# Substitutions in a minibinder against ribonuclease VapC

The target was the bacterial ribonuclease VapC.

Target sequence: MGTRLLDTNIVSYLFKGHSLAAAYRPHLAGHTMAVCFMTEAELFEGALRARWGSRRWARLEALLSTFLYIPSSPDLSRGWAQVRTERQTQPIGAADAWIAAAALVHGCELVTHNPSDFQGIAGLTVISAAP

Starting binder sequence: SVIDLMSPEDAKEYRKLQKKLKKALKPYNKWMRKFDKAYAKAYEVYQNPDVDEEYEKAVFEELKVTNRRLFVKSSRASRIVDRMEELTERALN

In silico complex, binder last:
């Protein structure tokens, strides 16, 4: 029982039908799925940079609509600041800090292919199929 | 049994929570199965970008609904489990 928060790469694997999507299927089956606002923003940035056509945009928006959505909030801003301060000697990227904060504040388990990016964050449960 | 280590008041509450959890798990398991079926269909859609647009919309709508229903049922069950774990920890400390 629990909610899986997907980072940007995991959602991208699903959307693209990437071979790694199969490795994450057992970590998503039977669990509610969520994304935060930063993952949405990163996927839209990628779509704009790649100049996606209207069909592919509509598919991305449809896929994103299937997840629970975690918007920005004051609680999330406080969580972000705490993560960044905790990692001040081993800096975490701003986008990753938003994703970590979303998982912490909302009690989600984070699914990522880059677990080392989130190492050492107190209270964060990280699930990965990365070697 | 850990109940034997609880105060009479905590033991009474814990037994009520056991009954509540049994009732809450039934719809949780129902929606977990519905979600898993929807996810399996969505996984096939992800693999085939040329799939019929109306079918794709129906599959994603089913996944959206089942994901949200599962969230509600799992959250209710989790709150009961959290309280039971709280009482258990109190009895062991």
């Amino acid at each position: 029982m629990g909610t899986r928060l997907l980072d940007t790469n995991i959602v991208s694997y699903l959307f693209k039908g990437h071979s790694l999507a199969a490795a994450y299927r057992p970590h998503l089956a039977g669990h509610t799925m969520a994304v935060c606002f930063m993952t949405e923003a990163e996927l839209f940035e990628g779509a704009l940079r790649a100049r996606w056509g209207s069909r592919r945009w509509a598919r991305l928006e449809a896929l994103l609509s299937t997840f629970l959505y975690i918007p920005s909030s004051p609680d999330l801003s406080r969580g972000w600041a705490q993560v960044r301060t905790e990692r001040q000697t081993q800096p975490i990227g701003a986008a990753d800090a938003w994703i970590a904060a979303a998982a912490l504040v909302h009690g989600c388990e984070l699914v990522t292919h880059n677990p080392s990016d989130f190492q050492g964050i107190a209270g964060l449960t990280v699930i990965s199929a990365a070697p | 049994s850990v109940i034997d280590l609880m105060s009479p008041e905590d033991a009474k509450e814990y037994r009520k929570l056991q009954k509540k959890l049994k009732k809450a798990l039934k719809p949780y398991n129902k929606w977990m199965r519905k979600f898993d079926k929807a996810y399996a269909k969505a996984y096939e859609v992800y693999q085939n970008p040329d799939v019929d647009e109306e079918y794709e919309k129906a599959v994603f709508e089913e996944l959206k609904v089942t994901n949200r229903r599962l969230f509600v049922k799992s959250s209710r069950a989790s709150r009961i489990v959290d309280r039971m774990e709280e009482l258990t920890e109190r009895a062991l400390n």

All structures and all effects on binding were computational predictions rather than measurements.

## Y28A and D36W

The first variant altered helix 1 of the binder, where Y28 lay against target M1 and D36 hydrogen-bonded to the backbone of target G30. It was far inferior by the score, and the starting design remained the parent. No reliable binding pose emerged. Loss of either contact, or the bulk of tryptophan, could have been responsible.

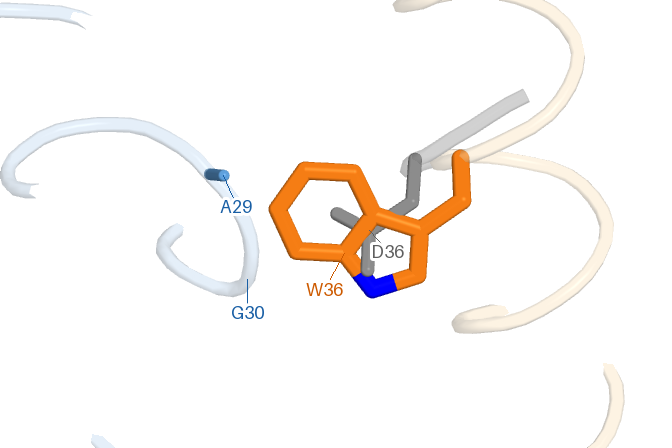
D36W overlaid on the parent's pose near target A29 and G30, with the old side chain gray, the new one orange and target residues blue. Only one of the repeated predictions is pictured each time, with dashes for its possible hydrogen bonds; the text follows the consensus of the predictions, so the two can differ.

## L70I

Binder L70, in helix 2, rested on target H31 and T32 and was exchanged for its isomer. The substitution was predicted to be strongly deleterious, and the binder could no longer be placed with confidence. Since size and hydrophobicity were preserved, shape was the likely cause: isoleucine branches at the β-carbon, putting its bulk nearer the helix backbone.

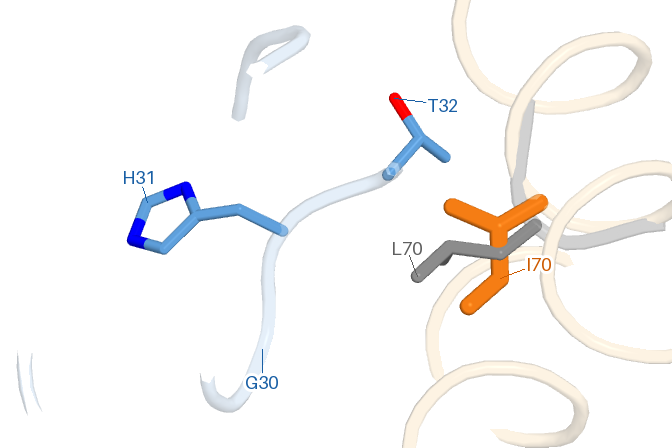
L70I overlaid on the parent's pose beside target G30, H31 and T32.

## N67F and L70V

N67F replaced a binder asparagine that hydrogen-bonded to the backbone of target M33 and T66, while L70V shortened the side chain on target H31 and T32. The variant came out far behind in the prediction, without a dependable pose. Phenylalanine cannot form those hydrogen bonds and valine is also β-branched, so either change may have sufficed.

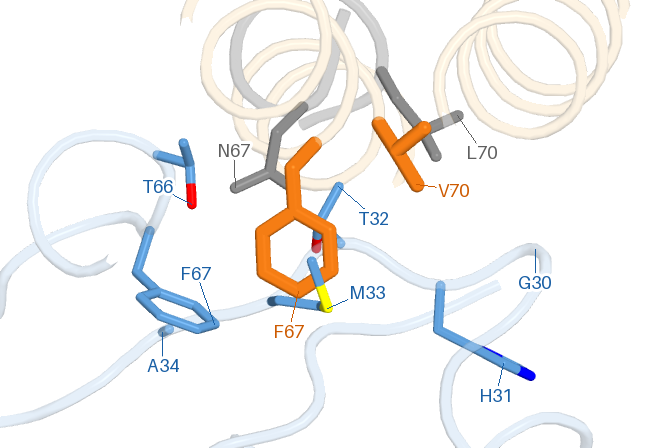
N67F and L70V overlaid on the parent's pose near target H31, T32, M33 and T66.

## E53D

Binder E53, in helix 2, only grazed target R55 and was shortened to aspartate. This was predicted to be neutral and was not retained. D53 formed a salt bridge with target R55, but an ion pair that competes with water may add little.

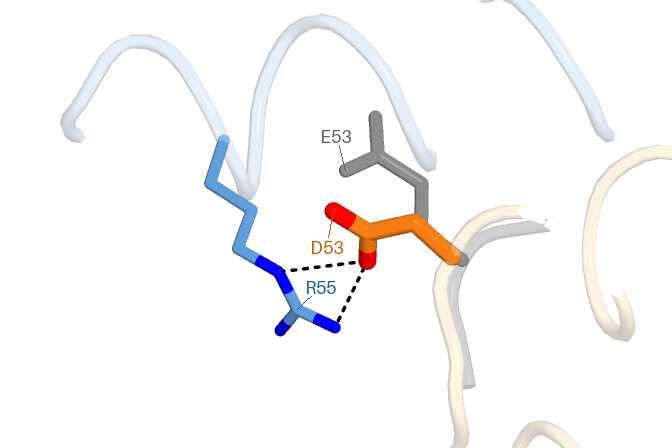
E53D beside target R55.

## L63A and L70F

Two leucines of binder helix 2 were replaced: L63, which contacted target M33 and T66, and L70, which contacted target H31 and T32. The variant outperformed the starting design in silico and became the parent.

Binder A63 touched only target T66, whereas F70 kept its predecessor's contacts and added target G30. Elsewhere, binder Y43 gained target L14 and took over target R25 from binder Y39, and the backbone of binder Y46 bonded to target R59. The broad ring and the small alanine may have let the helices settle differently, although their contributions were not separated.

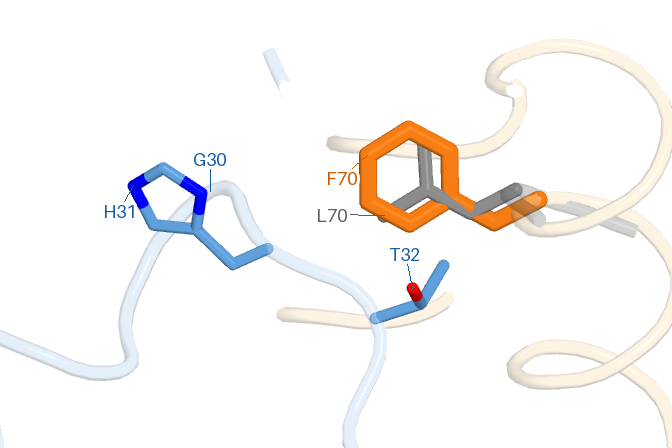
L70F beside target G30, H31 and T32.

## F70S and F71R

Adjacent binder rings were exchanged for polar residues: F70 had covered target G30, H31 and T32, and F71 had met target T32 and L68. The predicted effect was strongly negative, and no trustworthy complex was obtained. Removing both rings probably stripped away too much nonpolar packing.

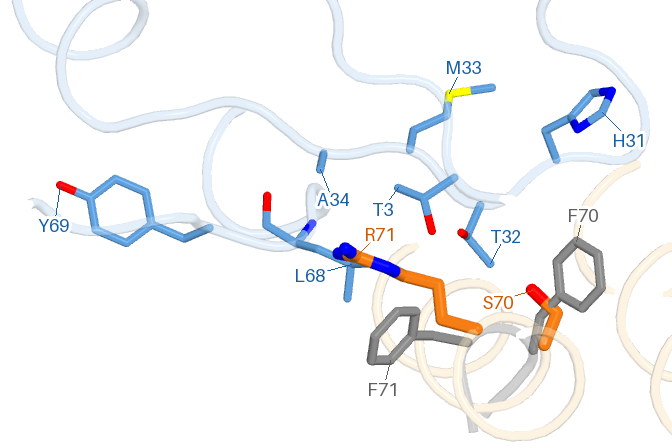
F70S and F71R overlaid on the parent's pose near target H31, T32 and L68.

## N67Y and F70K

Tyrosine replaced binder N67, the partner of the target backbone at M33 and T66, and lysine replaced binder F70 over target G30 to T32. The variant underperformed severely in silico, leaving its placement uncertain. Tyrosine was probably too large to reproduce the amide's bonds, and a flexible, charged lysine may have been a poor substitute for a flat ring.

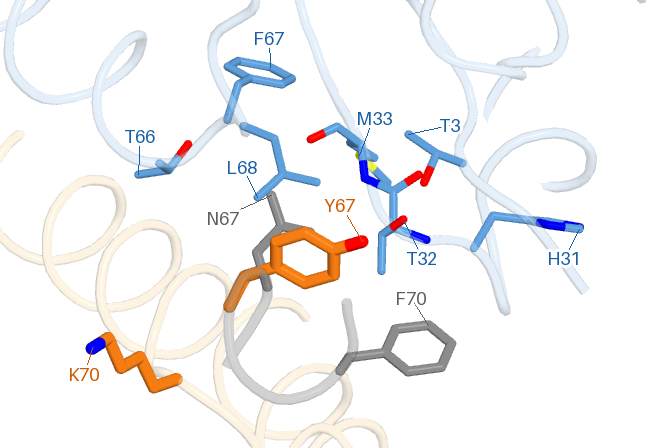
N67Y and F70K overlaid on the parent's pose near target H31, T32, M33 and T66.

## F60L

Leucine was substituted for binder F60, which sat in helix 2 against target A62 and T66. The change was predicted to be beneficial and was carried forward.

L60 kept those contacts and reached target L63. Binder F35 gained target H31 and T32, and binder Y39 bonded to the backbone of target T66, while binder Y43 and Y46 lost their packing with target A21 and R59, respectively. The benefit may have come from this wider adjustment more than from leucine itself.

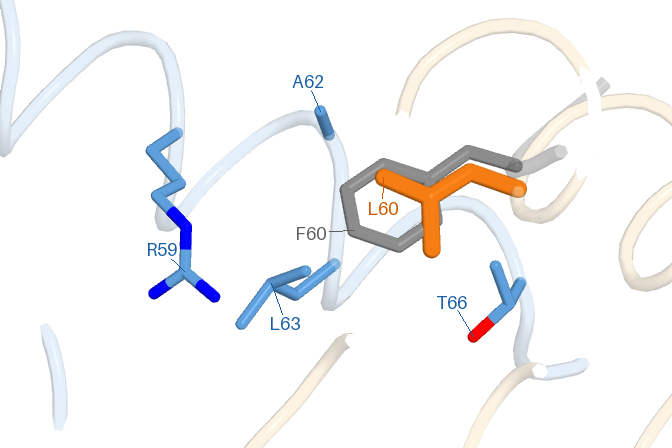
F60L among target R59, A62, L63 and T66.

## K64R

Binder K64, which touched target S65 from helix 2, became arginine. The variant was about level by the score, so lysine stayed. R64 made the same contact, as might be expected of another long, positively charged side chain.

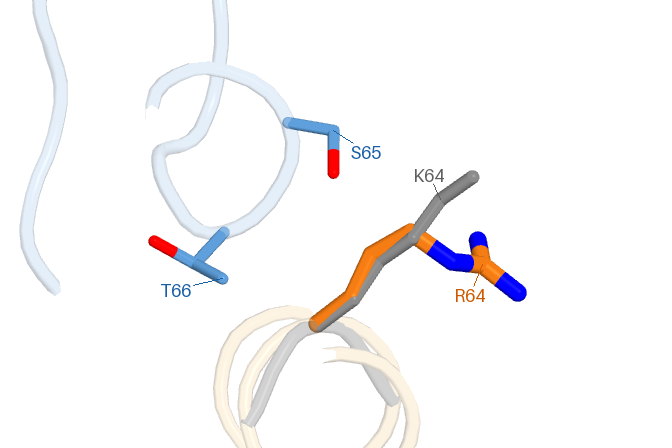
K64R beside target S65 and T66.

## Y39F and Y46L

Two tyrosines of binder helix 1 were substituted. Y39 had contacted target M33 and T66, bonding to the latter's backbone. Y46 had lain among target L14, F15, L63 and F67, with hydrogen bonds to target T66 and, through its own backbone, target R59. The variant came out ahead in the prediction and became the parent.

Binder F39 now nestled among target L14, M33, L63 and F67, while L46 leaned on target R59 and L63. Binder Q47 traded packing for hydrogen bonds to the backbone of target L14 and G17, and binder F35 lost target H31 and T32. Plausibly, the smaller leucine vacated a hydrophobic patch that a ring without a hydroxyl could occupy, though neither substitution was tested alone.

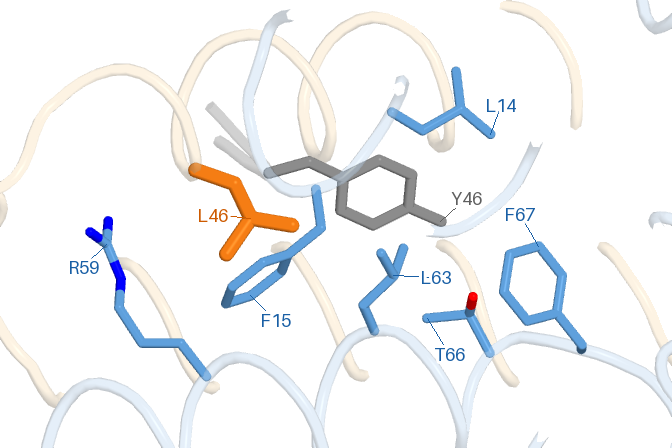
Y46L among target L14, F15, R59, L63, T66 and F67.

## N67Q and F70V

N67Q lengthened the binder amide that bonded to target M33 and T66, and F70V removed the ring over target G30 to T32. This variant was inferior by the score and was set aside.

Q67 preserved the backbone bonds and added packing, but V70 reached only target T32. Binder F71 lost target T32 and binder F39 lost target L14, among other shifts. Reduced coverage around position 70 was a plausible cause, although a cost from glutamine could not be excluded.

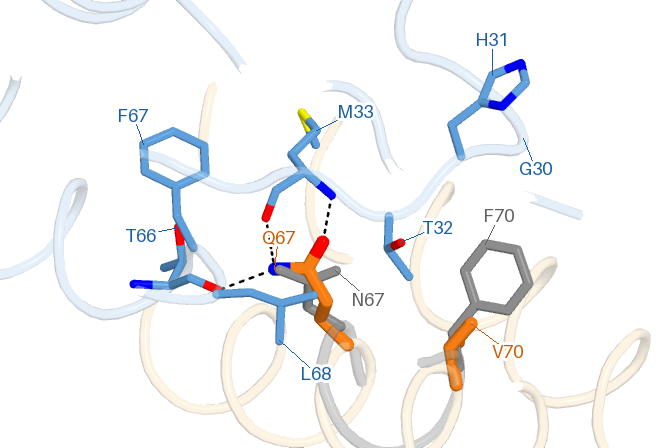
N67Q and F70V near target G30 to M33 and T66 to L68.

## Q47N and L60I

Binder Q47, bonded to the backbone of target L14 and G17, was shortened, and binder L60, against target A62 and T66, became isoleucine. The predicted effect was negligible, and the parent was kept. Both new residues retained these contacts, suggesting some tolerance of shape, although binder V51 lost its backbone bond to target R55 and binder K64 lost target T66.

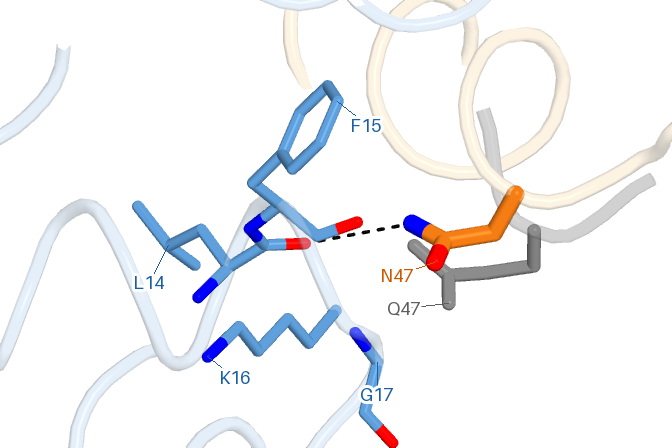
Q47N beside target L14 to G17.

## F39V and V45D

Valine replaced binder F39 among target L14, M33, L63 and F67, and aspartate replaced binder V45, whose backbone bonded to target R59. The pair was predicted to be highly deleterious and gave no credible pose. Valine may have underfilled the hydrophobic patch, or aspartate, a poor helix former, may have disturbed the end of helix 1.

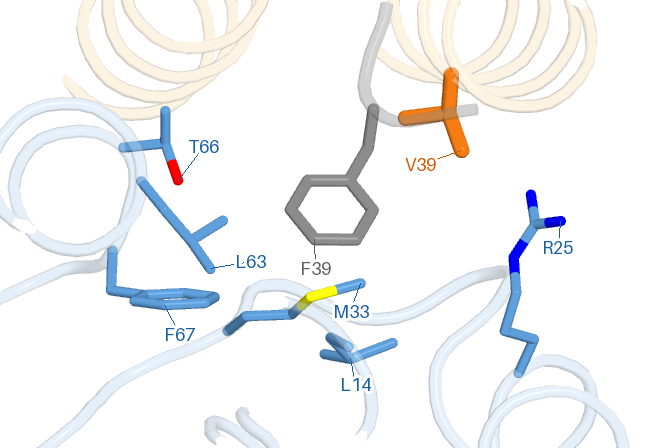
F39V overlaid on the parent's pose near target L14, M33, L63 and F67.

## F39I and L46Y

Binder F39, in that same patch, became isoleucine, while L46, against target R59 and L63, reverted to tyrosine. The variant roughly matched the parent in silico and was not adopted.

I39 touched only target M33, but Y46 again covered target L14, F15, L63 and F67 and recovered its bonds to target R59 and T66. The positions appeared to compensate for each other, with a ring from either able to fill the patch.

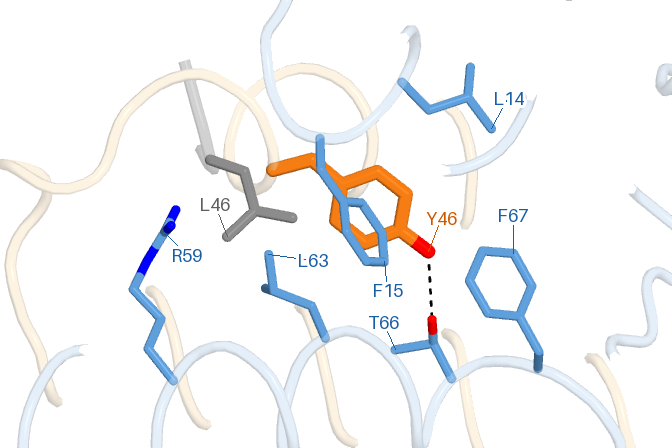
L46Y among target L14, F15, R59, L63, T66 and F67.

## A63V and N67E

A63V enlarged the binder residue facing target T66, and N67E placed an acid where asparagine had bonded to the backbone of target M33 and T66. The variant fell far behind in the prediction, with no well-defined binding mode. A carboxylate cannot donate hydrogen bonds to backbone carbonyls, which was one likely cause; β-branched valine may also have fitted poorly.

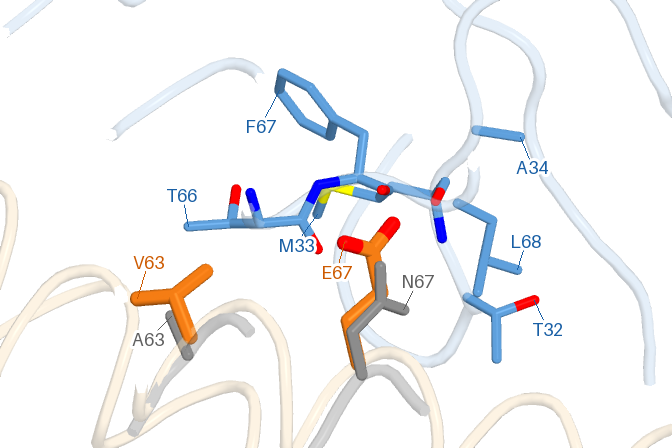
A63V and N67E overlaid on the parent's pose near target M33 and T66.

## E53L and K64D

Leucine replaced binder E53, which by now formed a salt bridge with target R55, and aspartate replaced binder K64 against target S65 and T66. By the score, the variant was greatly inferior.

Both new residues still touched the same partners, but the salt bridge vanished, and binder R68 lost its bonds to the backbone of target T66 and F67. The missing ion pair may have mattered, and D64 may have drawn R68, one helical turn away, from the target.

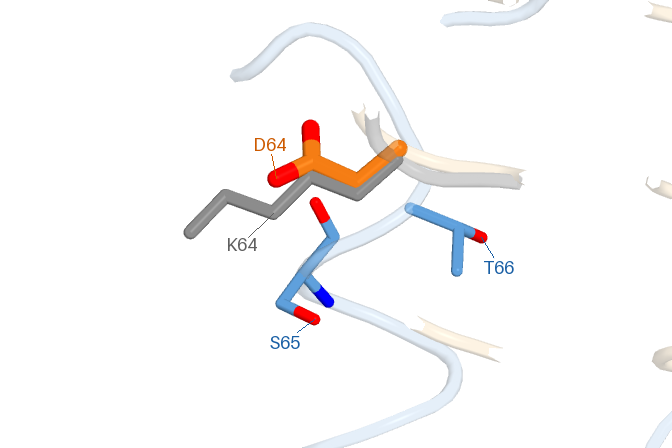
K64D beside target S65 and T66.

## Y28R and L60F

Binder Y28, against target M1, became arginine, and L60, against target A62 and T66, reverted to phenylalanine. The combination was predicted to be neutral, leaving the parent unchanged.

R28 still met target M1 and F60 added target L63, while binder Q47 lost its bonds to the target backbone. The contacts did not explain why undoing F60L carried no net cost; its benefit may have depended on context or been replaced by one from Y28R.

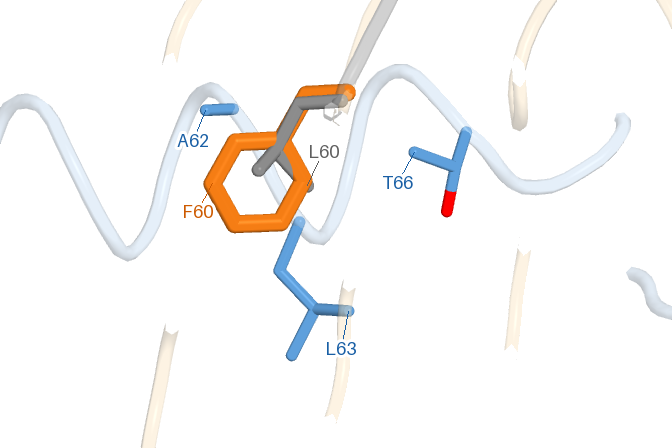
L60F beside target A62, L63 and T66.

## The final design and the target's preferences

The best design combined F60L, L63A, L70F, Y39F and Y46L. It was far superior to the start by the score, and its interface was predicted with confidence.

Final binder sequence: SVIDLMSPEDAKEYRKLQKKLKKALKPYNKWMRKFDKAFAKAYEVLQNPDVDEEYEKAVLEEAKVTNRRFFVKSSRASRIVDRMEELTERALN

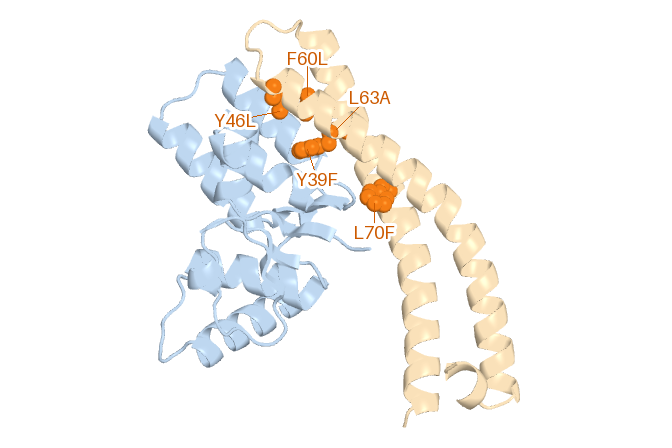
The final complex, with the target pale blue, the binder pale orange and side chains that differ from the start as orange spheres.

The predictions favored an aromatic ring on the hydrophobic patch around target L14, L63 and F67, supplied by binder position 39 or 46, with an aliphatic residue at the other. Along binder helix 2, they favored a hydrophobic residue at 60, alanine at 63 together with phenylalanine at 70, and retention of F71 against target T32 and L68.

The favored polar residues were binder amides at 47 and 67 that could bond to the target backbone, an acid at 53 facing target R55, and lysine or arginine at 64. Binder E56, paired with target R55 and R59, and binder R68, bonded to the target backbone, also supported the modelled interface but were never varied.

The clearest feature to avoid was a β-branched residue at binder position 70. On the less direct evidence of paired substitutions, the predictions also disfavored polar residues at 70 and 71, aromatic or acidic residues at 67, and the combinations Y28A with D36W, F39V with V45D, and E53L with K64D.